Biochemist: The target is a cold-shock protein from Bradyrhizobium: MATGIVKWFNATKGFGFIQPDDGGQDVFVHISAVERASLSGLAEGQKVSYEVQVDQKRGKSSAENLRV

The starting binder is a nanobody of 125 residues: QVQLVETGGGLVQAGGSLRLSCAASGRSFSDFIMAWFRQAPGTEREFVALILDDGDAYYADSVKGRFVISRDNDKNMAYLQMNSLKSEDTAIYYCGAISYENLPGALDYRSYDYWGQGTQVTVSS

The two are predicted to dock like this:
Amino acid sequence: MATGIVKWFNATKGFGFIQPDDGGQDVFVHISAVERASLSGLAEGQKVSYEVQVDQKRGKSSAENLRV
Amino acid sequence: QVQLVETGGGLVQAGGSLRLSCAASGRSFSDFIMAWFRQAPGTEREFVALILDDGDAYYADSVKGRFVISRDNDKNMAYLQMNSLKSEDTAIYYCGAISYENLPGALDYRSYDYWGQGTQVTVSS
Repeated sequence: MATGIVKWFNATKGFGFIQPDDGGQDVFVHISAVERASLSGLAEGQKVSYEVQVDQKRGKSSAENLRV
Repeated sequence: QVQLVETGGGLVQAGGSLRLSCAASGRSFSDFIMAWFRQAPGTEREFVALILDDGDAYYADSVKGRFVISRDNDKNMAYLQMNSLKSEDTAIYYCGAISYENLPGALDYRSYDYWGQGTQVTVSS
């Protein structure tokens, strides 16, 4: 489980990026993960807990299992 | 298919400015997120900025406040205005395009569908 701060979220396009607390590259988050967590959205500066899921295709990573 | 061509690189003094251009040809420009990446010698290509078809933009922390990405969908052009340049900004700058279906990879150069050949930016002290 990881923690970070929402750095940018575009609700119209349905995705954003989370800045990890321990550093490293920002983590992509799709609005579907937000909806699965029963959240109405994410706001810049909001603290979140998440898990990083690695998509085997092209090695892409995304945040899942969000908690605020 | 999409072809990308970067222009506008060159030698500039620290504190100076340059404007890079990226011309796209082929498929509809509005189908893509457009981005700039850069690569210094001995490093991997790193994310600089991206811009959505509606003009919303996202920046790497190292350039935020100094660089401005923009696009002109009617002309199939993307631009990178680089201000307050530092020697650390010396790199080959690449224009890239990624389709929205590949979104999770937008910060990862390995996930981009199309690349230009790059343009050299050298910042002297």

Where do they meet?

Structural biologist: On a face of the target's strands that exposes Trp8, Phe15, Phe17, Phe28 and His30, bordered by its Lys7, Lys13 and Lys60. The nanobody mainly uses CDR2 and CDR3. Numbering is sequential along each chain, and residues are the binder's unless assigned to the target. All structures and outcomes here are a model's predictions, plausible but untested by experiment.

Biochemist: The first step puts tyrosine in place of Leu50, histidine in place of Tyr100 and valine in place of Pro104. Does this variant hold on as well as before?

Structural biologist: No, it is predicted to hold far less well. Originally Pro104 rests on the target's Phe28 and Lys60, while the other two make little contact. The variant has no reliable placement, so no single swap can be blamed. The start remains the working design.

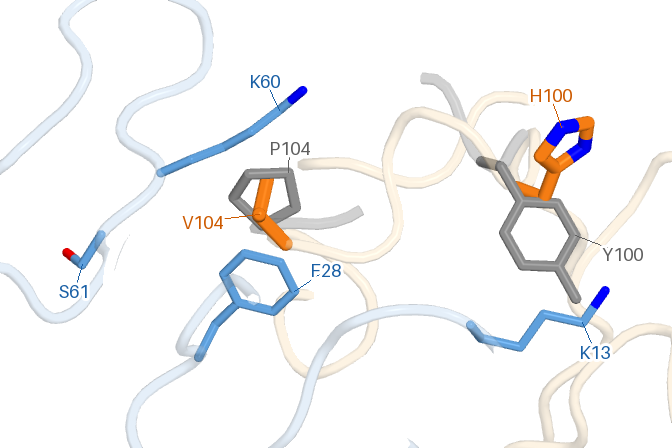
Valine in place of Pro104 and histidine in place of Tyr100, overlaid on the earlier pose near target Lys13, Phe28 and Lys60, with old side chains gray, new ones orange and target residues blue. The close-ups each come from a single predicted structure, whose polar contacts are dashed; only those that persist from model to model count as bonds in the text.

Biochemist: With just glutamine in place of Tyr100, would it lose grip?

Structural biologist: No, the predicted grip stays about the same. Tyr100 in CDR3 only grazes target Lys13, and glutamine finds no lasting partner, while Ile33 settles against target Phe15. The ring seems dispensable, but the swap is not adopted.

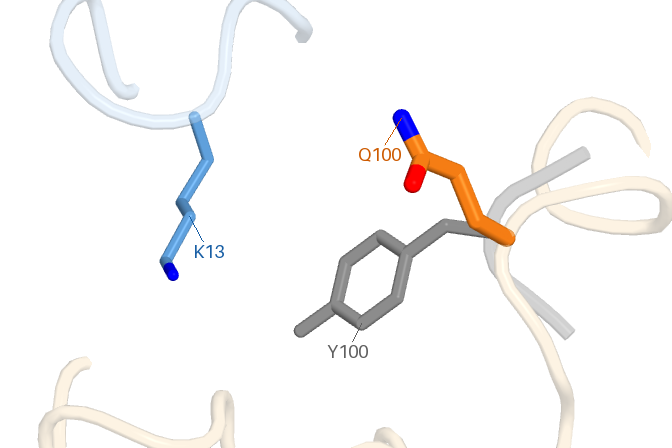
Glutamine in place of Tyr100, beside target Lys13.

Biochemist: Is binding gained or reduced with glutamine in place of Ser111?

Structural biologist: Neither; predicted binding is essentially unchanged. This CDR3 serine brushes target Lys60, and the longer glutamine lies against it. That contact alone apparently adds little, so serine stays.

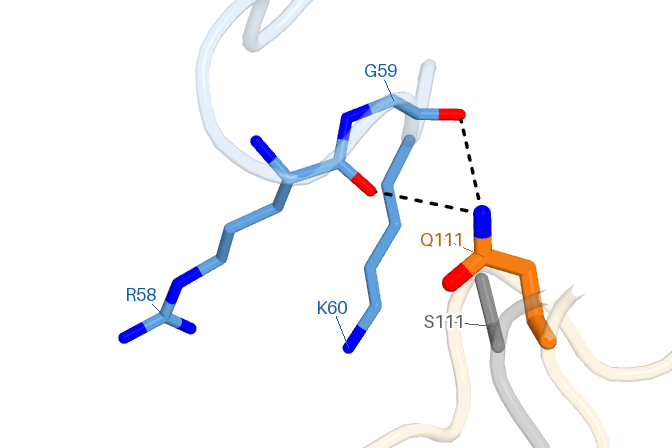
Glutamine in place of Ser111, with target Arg58, Gly59 and Lys60.

Biochemist: Does it hold as well with histidine in place of Asp113?

Structural biologist: Yes, about as well in the model. Neither residue engages the target from this end of CDR3. Tyr100 leans more fully on target Lys13, without evident benefit, and the working design stands.

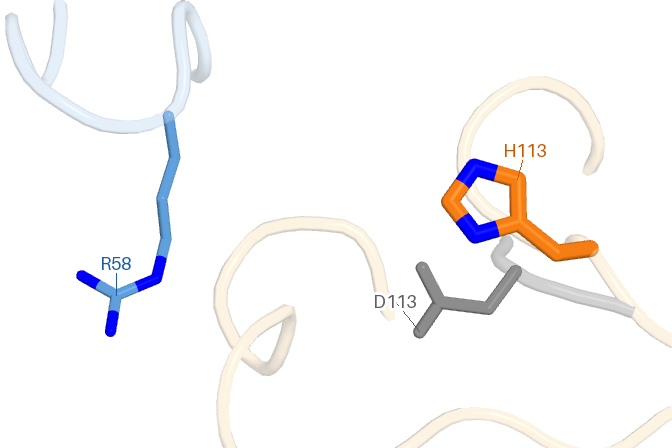
Histidine in place of Asp113, with target Arg58.

Biochemist: Would aspartate in place of Gly105 cost it grip?

Structural biologist: Yes, its grip is expected to loosen, so glycine stays. Gly105 in CDR3 just reaches target Lys60, but the variant cannot be placed with confidence. Perhaps the loop needs glycine's small size or flexibility; the contacts don't settle it.

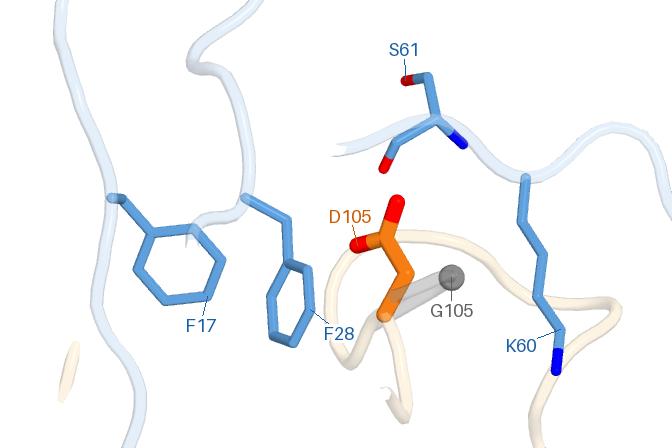
Aspartate in place of Gly105, with target Phe17, Phe28 and Lys60.

Biochemist: Take glutamate in place of Leu103, tryptophan in place of Pro104 and valine in place of Ala106. Is binding gained or reduced?

Structural biologist: Gained, by prediction, and all three CDR3 swaps enter the working design. Glu103 keeps leucine's contacts with target Phe15 and Phe28 and adds a hydrogen bond to target His30. Trp104 covers the target's Phe28 and Lys60, as proline does, plus its His30 and Arg58. Val106 sits on target Phe17, which alanine only skims. Elsewhere, Ile33 meets target Phe15 and Asp108 pairs with target Lys60. Fuller coverage of the aromatic face probably helps, though the credit cannot be divided.

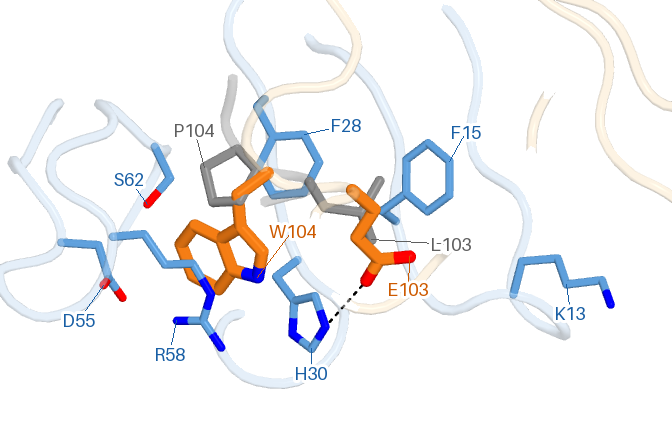
Tryptophan in place of Pro104 and glutamate in place of Leu103, with target Phe15, Phe28, His30 and Arg58.

Biochemist: Does that design still hold on with aspartate in place of Tyr58?

Structural biologist: Yes, and far better, the model predicts. Tyr58 in CDR2 lies against the target's Lys7, Trp8 and Phe17 and hydrogen-bonds to its Asp26. Aspartate keeps touching target Phe17 and takes over from Asp61 as the salt-bridge partner of target Lys7. Tyr59 and Asp61 gain backbone hydrogen bonds with target Gln25. These gains seem to outweigh having target Asp26, a like charge, close by. Asp58 is carried forward.

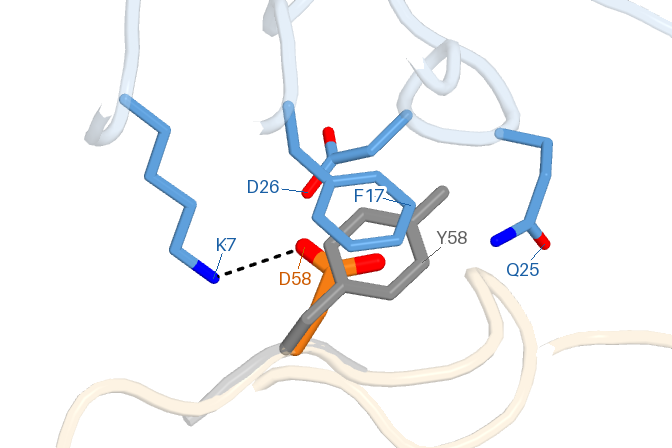
Aspartate in place of Tyr58, the old binder overlaid on the new pose, with target Lys7, Phe17, Gln25 and Asp26.

Biochemist: With threonine in place of Ala57, tyrosine in place of Asp58 and asparagine in place of Asp108, would it lose grip?

Structural biologist: Yes, the predicted grip loosens greatly, and the swaps are dropped. The binder shifts. Position 57 loses its backbone hydrogen bonds with target Lys7 and Trp8, and Tyr58 trades the salt bridge for its former packing. Asn108 leaves target Lys60 and hardly reaches target Gly59. Disturbing CDR2 is a likely cause, but this step isolates nothing.

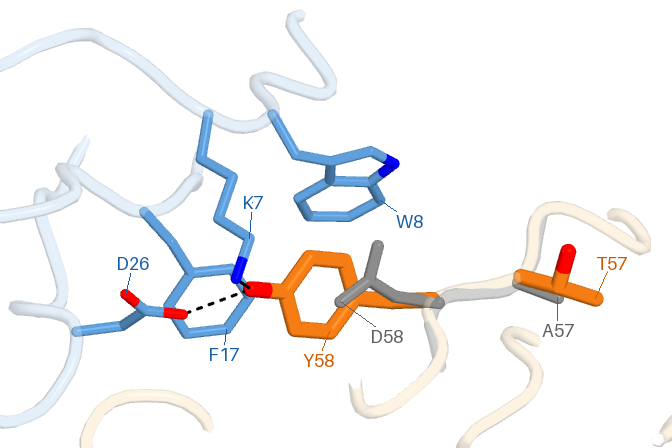
Tyrosine in place of Asp58 and threonine in place of Ala57, the old binder overlaid on the new pose, with target Lys7, Trp8, Phe17 and Asp26.

Biochemist: Is binding gained or reduced with serine in place of Asp53?

Structural biologist: Reduced, in the model. Asp53 in CDR2 forms a salt bridge with target Lys13, whereas the short, neutral serine makes no stable contact. The charge pair appears to matter, and aspartate stays.

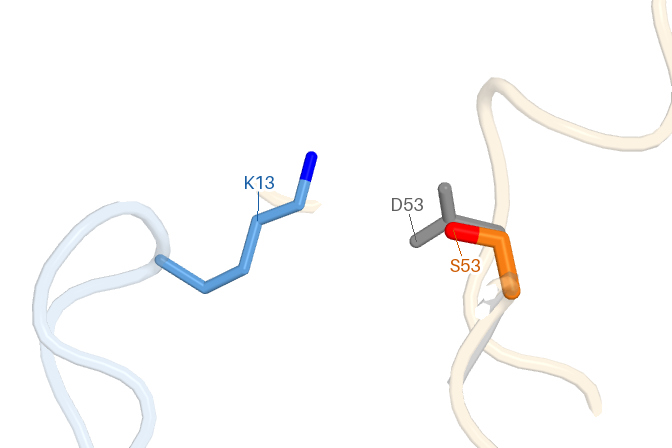
Serine in place of Asp53, with target Lys13.

Biochemist: Does it hold as well with serine in place of Asp58?

Structural biologist: No, its predicted hold is much weaker. Serine touches target Phe17 and hydrogen-bonds to target Asp26, but the bridge to target Lys7 goes, as does Tyr59's backbone bond with target Gln25. Both serine and tyrosine trail aspartate, which suggests that charge counts here more than small size. Asp58 remains.

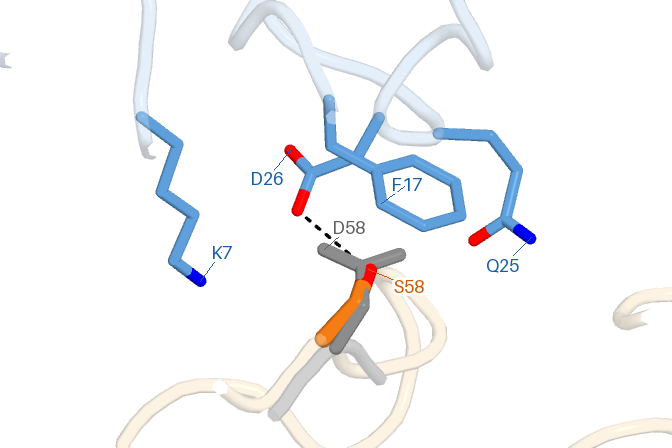
Serine in place of Asp58, with target Lys7, Phe17, Gln25 and Asp26.

Biochemist: Would tyrosine in place of Asp53 loosen the grip?

Structural biologist: Yes, that is the prediction, so it is set aside. The bridge to target Lys13 disappears and the ring finds nothing to settle on, although Trp104 reaches target Ser62. Bulk seems no substitute for the charge.

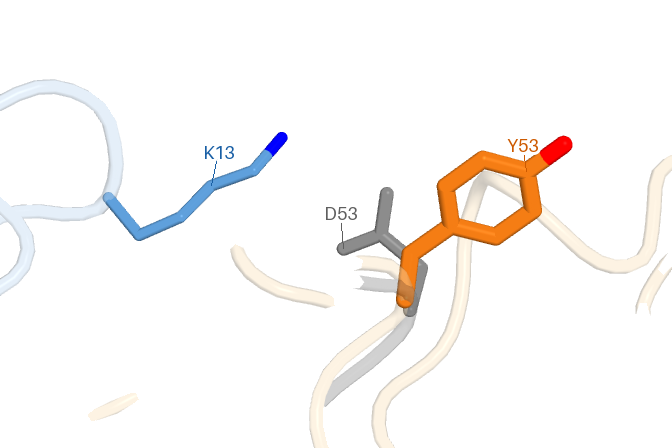
Tyrosine in place of Asp53, with target Lys13.

Biochemist: What about tyrosine in place of Asp58, alanine in place of Glu103 and arginine in place of Trp104: binding gained or reduced?

Structural biologist: Sharply reduced, by prediction, and none is kept. Tyr58 again gives up the bridge to target Lys7. Ala103 still touches target Phe15, and Arg104 lies on target Phe28 and Lys60, but both positions lose their hydrogen bonds to target His30. Tyrosine alone could explain a large drop, so the cost of the other two is uncertain.

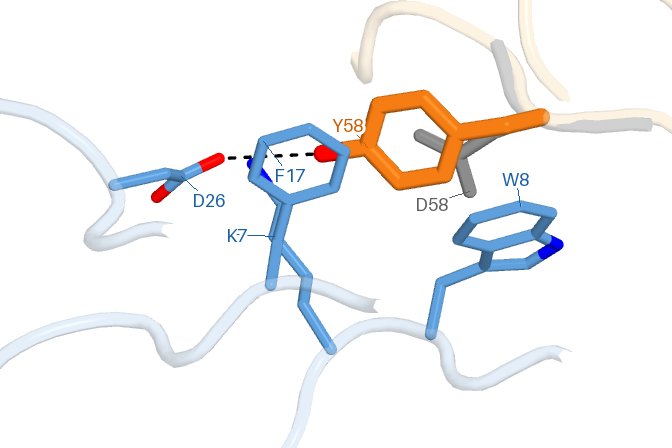
Tyrosine in place of Asp58, the old binder overlaid on the new pose, with target Lys7, Trp8, Phe17 and Asp26.

Biochemist: With isoleucine in place of Leu52, serine in place of Asp53 and aspartate in place of Leu107, does it hold as well?

Structural biologist: No, it is expected to hold less well, and the working design stands. Ile52 keeps the target's Trp8 and Asn10 but loses its Phe15, and Ser53 cannot pair with target Lys13. Asp107 leaves target Phe17 for a salt bridge with target Lys60, which Asp108 releases. Ser53 is a setback by itself, so the other swaps are hard to judge.

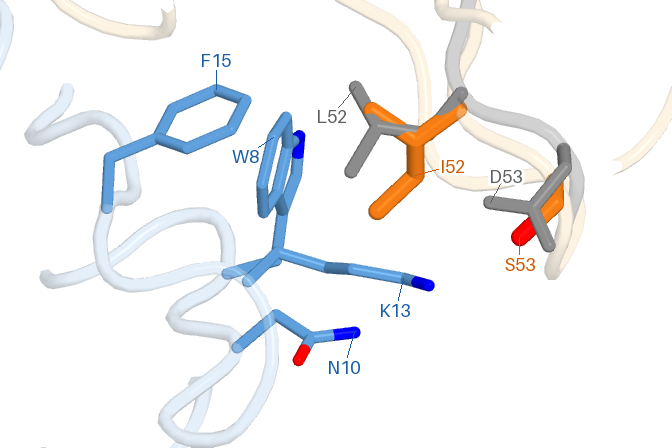
Isoleucine in place of Leu52 and serine in place of Asp53, with target Trp8, Asn10, Lys13 and Phe15.

Biochemist: Would it lose grip with leucine in place of Ile33, glycine in place of Asp53 and valine in place of Leu107?

Structural biologist: Yes, the modelled grip loosens a great deal, and no dependable pose emerges. In the working design, Ile33 in CDR1 meets target Phe15, Asp53 pairs with target Lys13, and Leu107 covers target Phe17. Losing the charge while reshaping two hydrophobic contacts may be too much. The swaps are discarded.

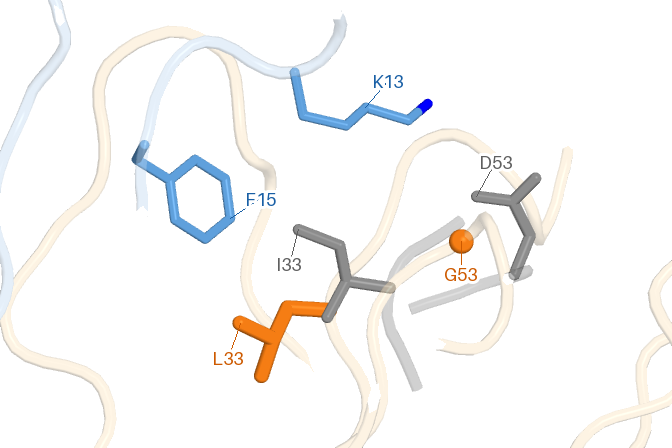
Leucine in place of Ile33 and glycine in place of Asp53, with target Lys13 and Phe15.

Biochemist: Is binding gained or reduced with leucine in place of Asp108?

Structural biologist: Neither; the prediction is about level. Asp108 in CDR3 lies against target Lys60, and leucine does too, adding target Gly59. Charge seems optional here, though aspartate stays.

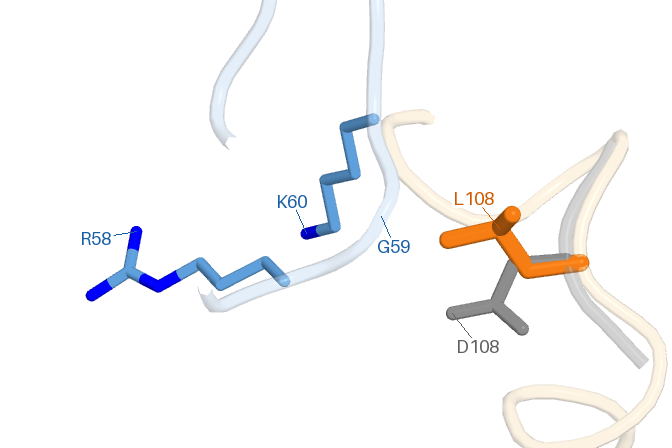
Leucine in place of Asp108, with target Arg58, Gly59 and Lys60.

Biochemist: Does it hold as well with aspartate in place of Ser111?

Structural biologist: Yes, and better, the model predicts, so the swap is kept. Serine only brushes target Arg58 and Lys60, while aspartate forms a salt bridge with that lysine. Trp104 picks up target Arg58 and Ser62, although Arg110 brings a like charge near target Lys60. Since neutral glutamine makes no difference here on the starting design, the negative charge is the likely benefit.

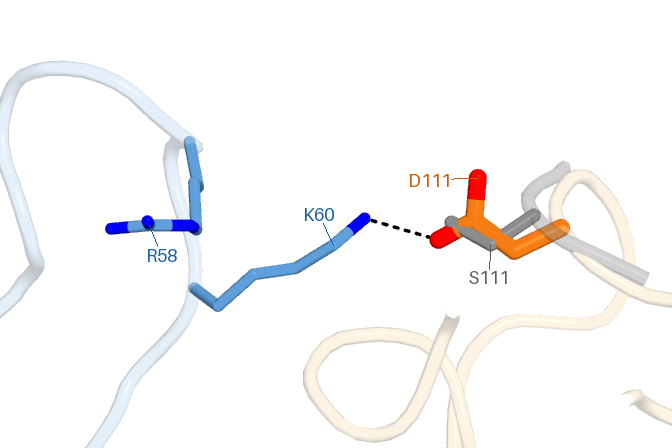
Aspartate in place of Ser111, with target Arg58 and Lys60.

Biochemist: Which design comes out best overall?

Structural biologist: The one carrying Asp58, Glu103, Trp104, Val106 and Asp111, which has a confidently modelled interface and is predicted to bind far better than the start: QVQLVETGGGLVQAGGSLRLSCAASGRSFSDFIMAWFRQAPGTEREFVALILDDGDADYADSVKGRFVISRDNDKNMAYLQMNSLKSEDTAIYYCGAISYENEWGVLDYRDYDYWGQGTQVTVSS

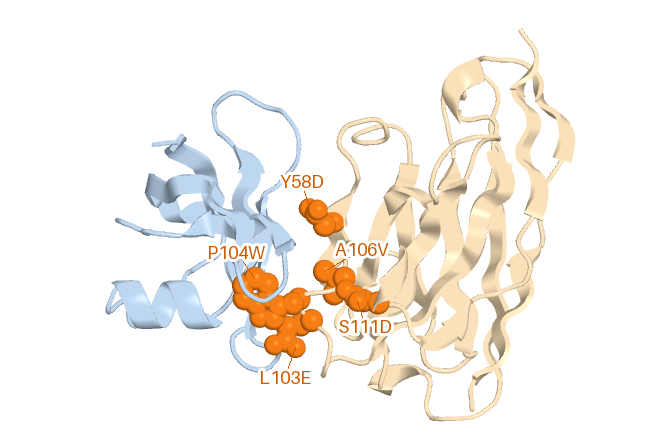
The whole final complex, target pale blue and binder pale orange, with side chains that differ from the start as orange spheres.

Biochemist: So what does this target want from a binder?

Structural biologist: The predictions favor covering its aromatic face and pairing the surrounding lysines with acids: Asp53 for target Lys13, Asp111 for target Lys60 and especially Asp58 for target Lys7. Hydrophobic Ile33, Leu50, Leu52 and Leu107 lie over the rings. Glu103, the broad Trp104 and Val106 are favored as a group, the first two hydrogen-bonding to target His30. Positions 100, 108 and 113 tolerate the single swaps tried. The predictions argue against neutral residues at 53 or 58, small or bulky, and against adding an acid merely because a lysine is near, as at Gly105.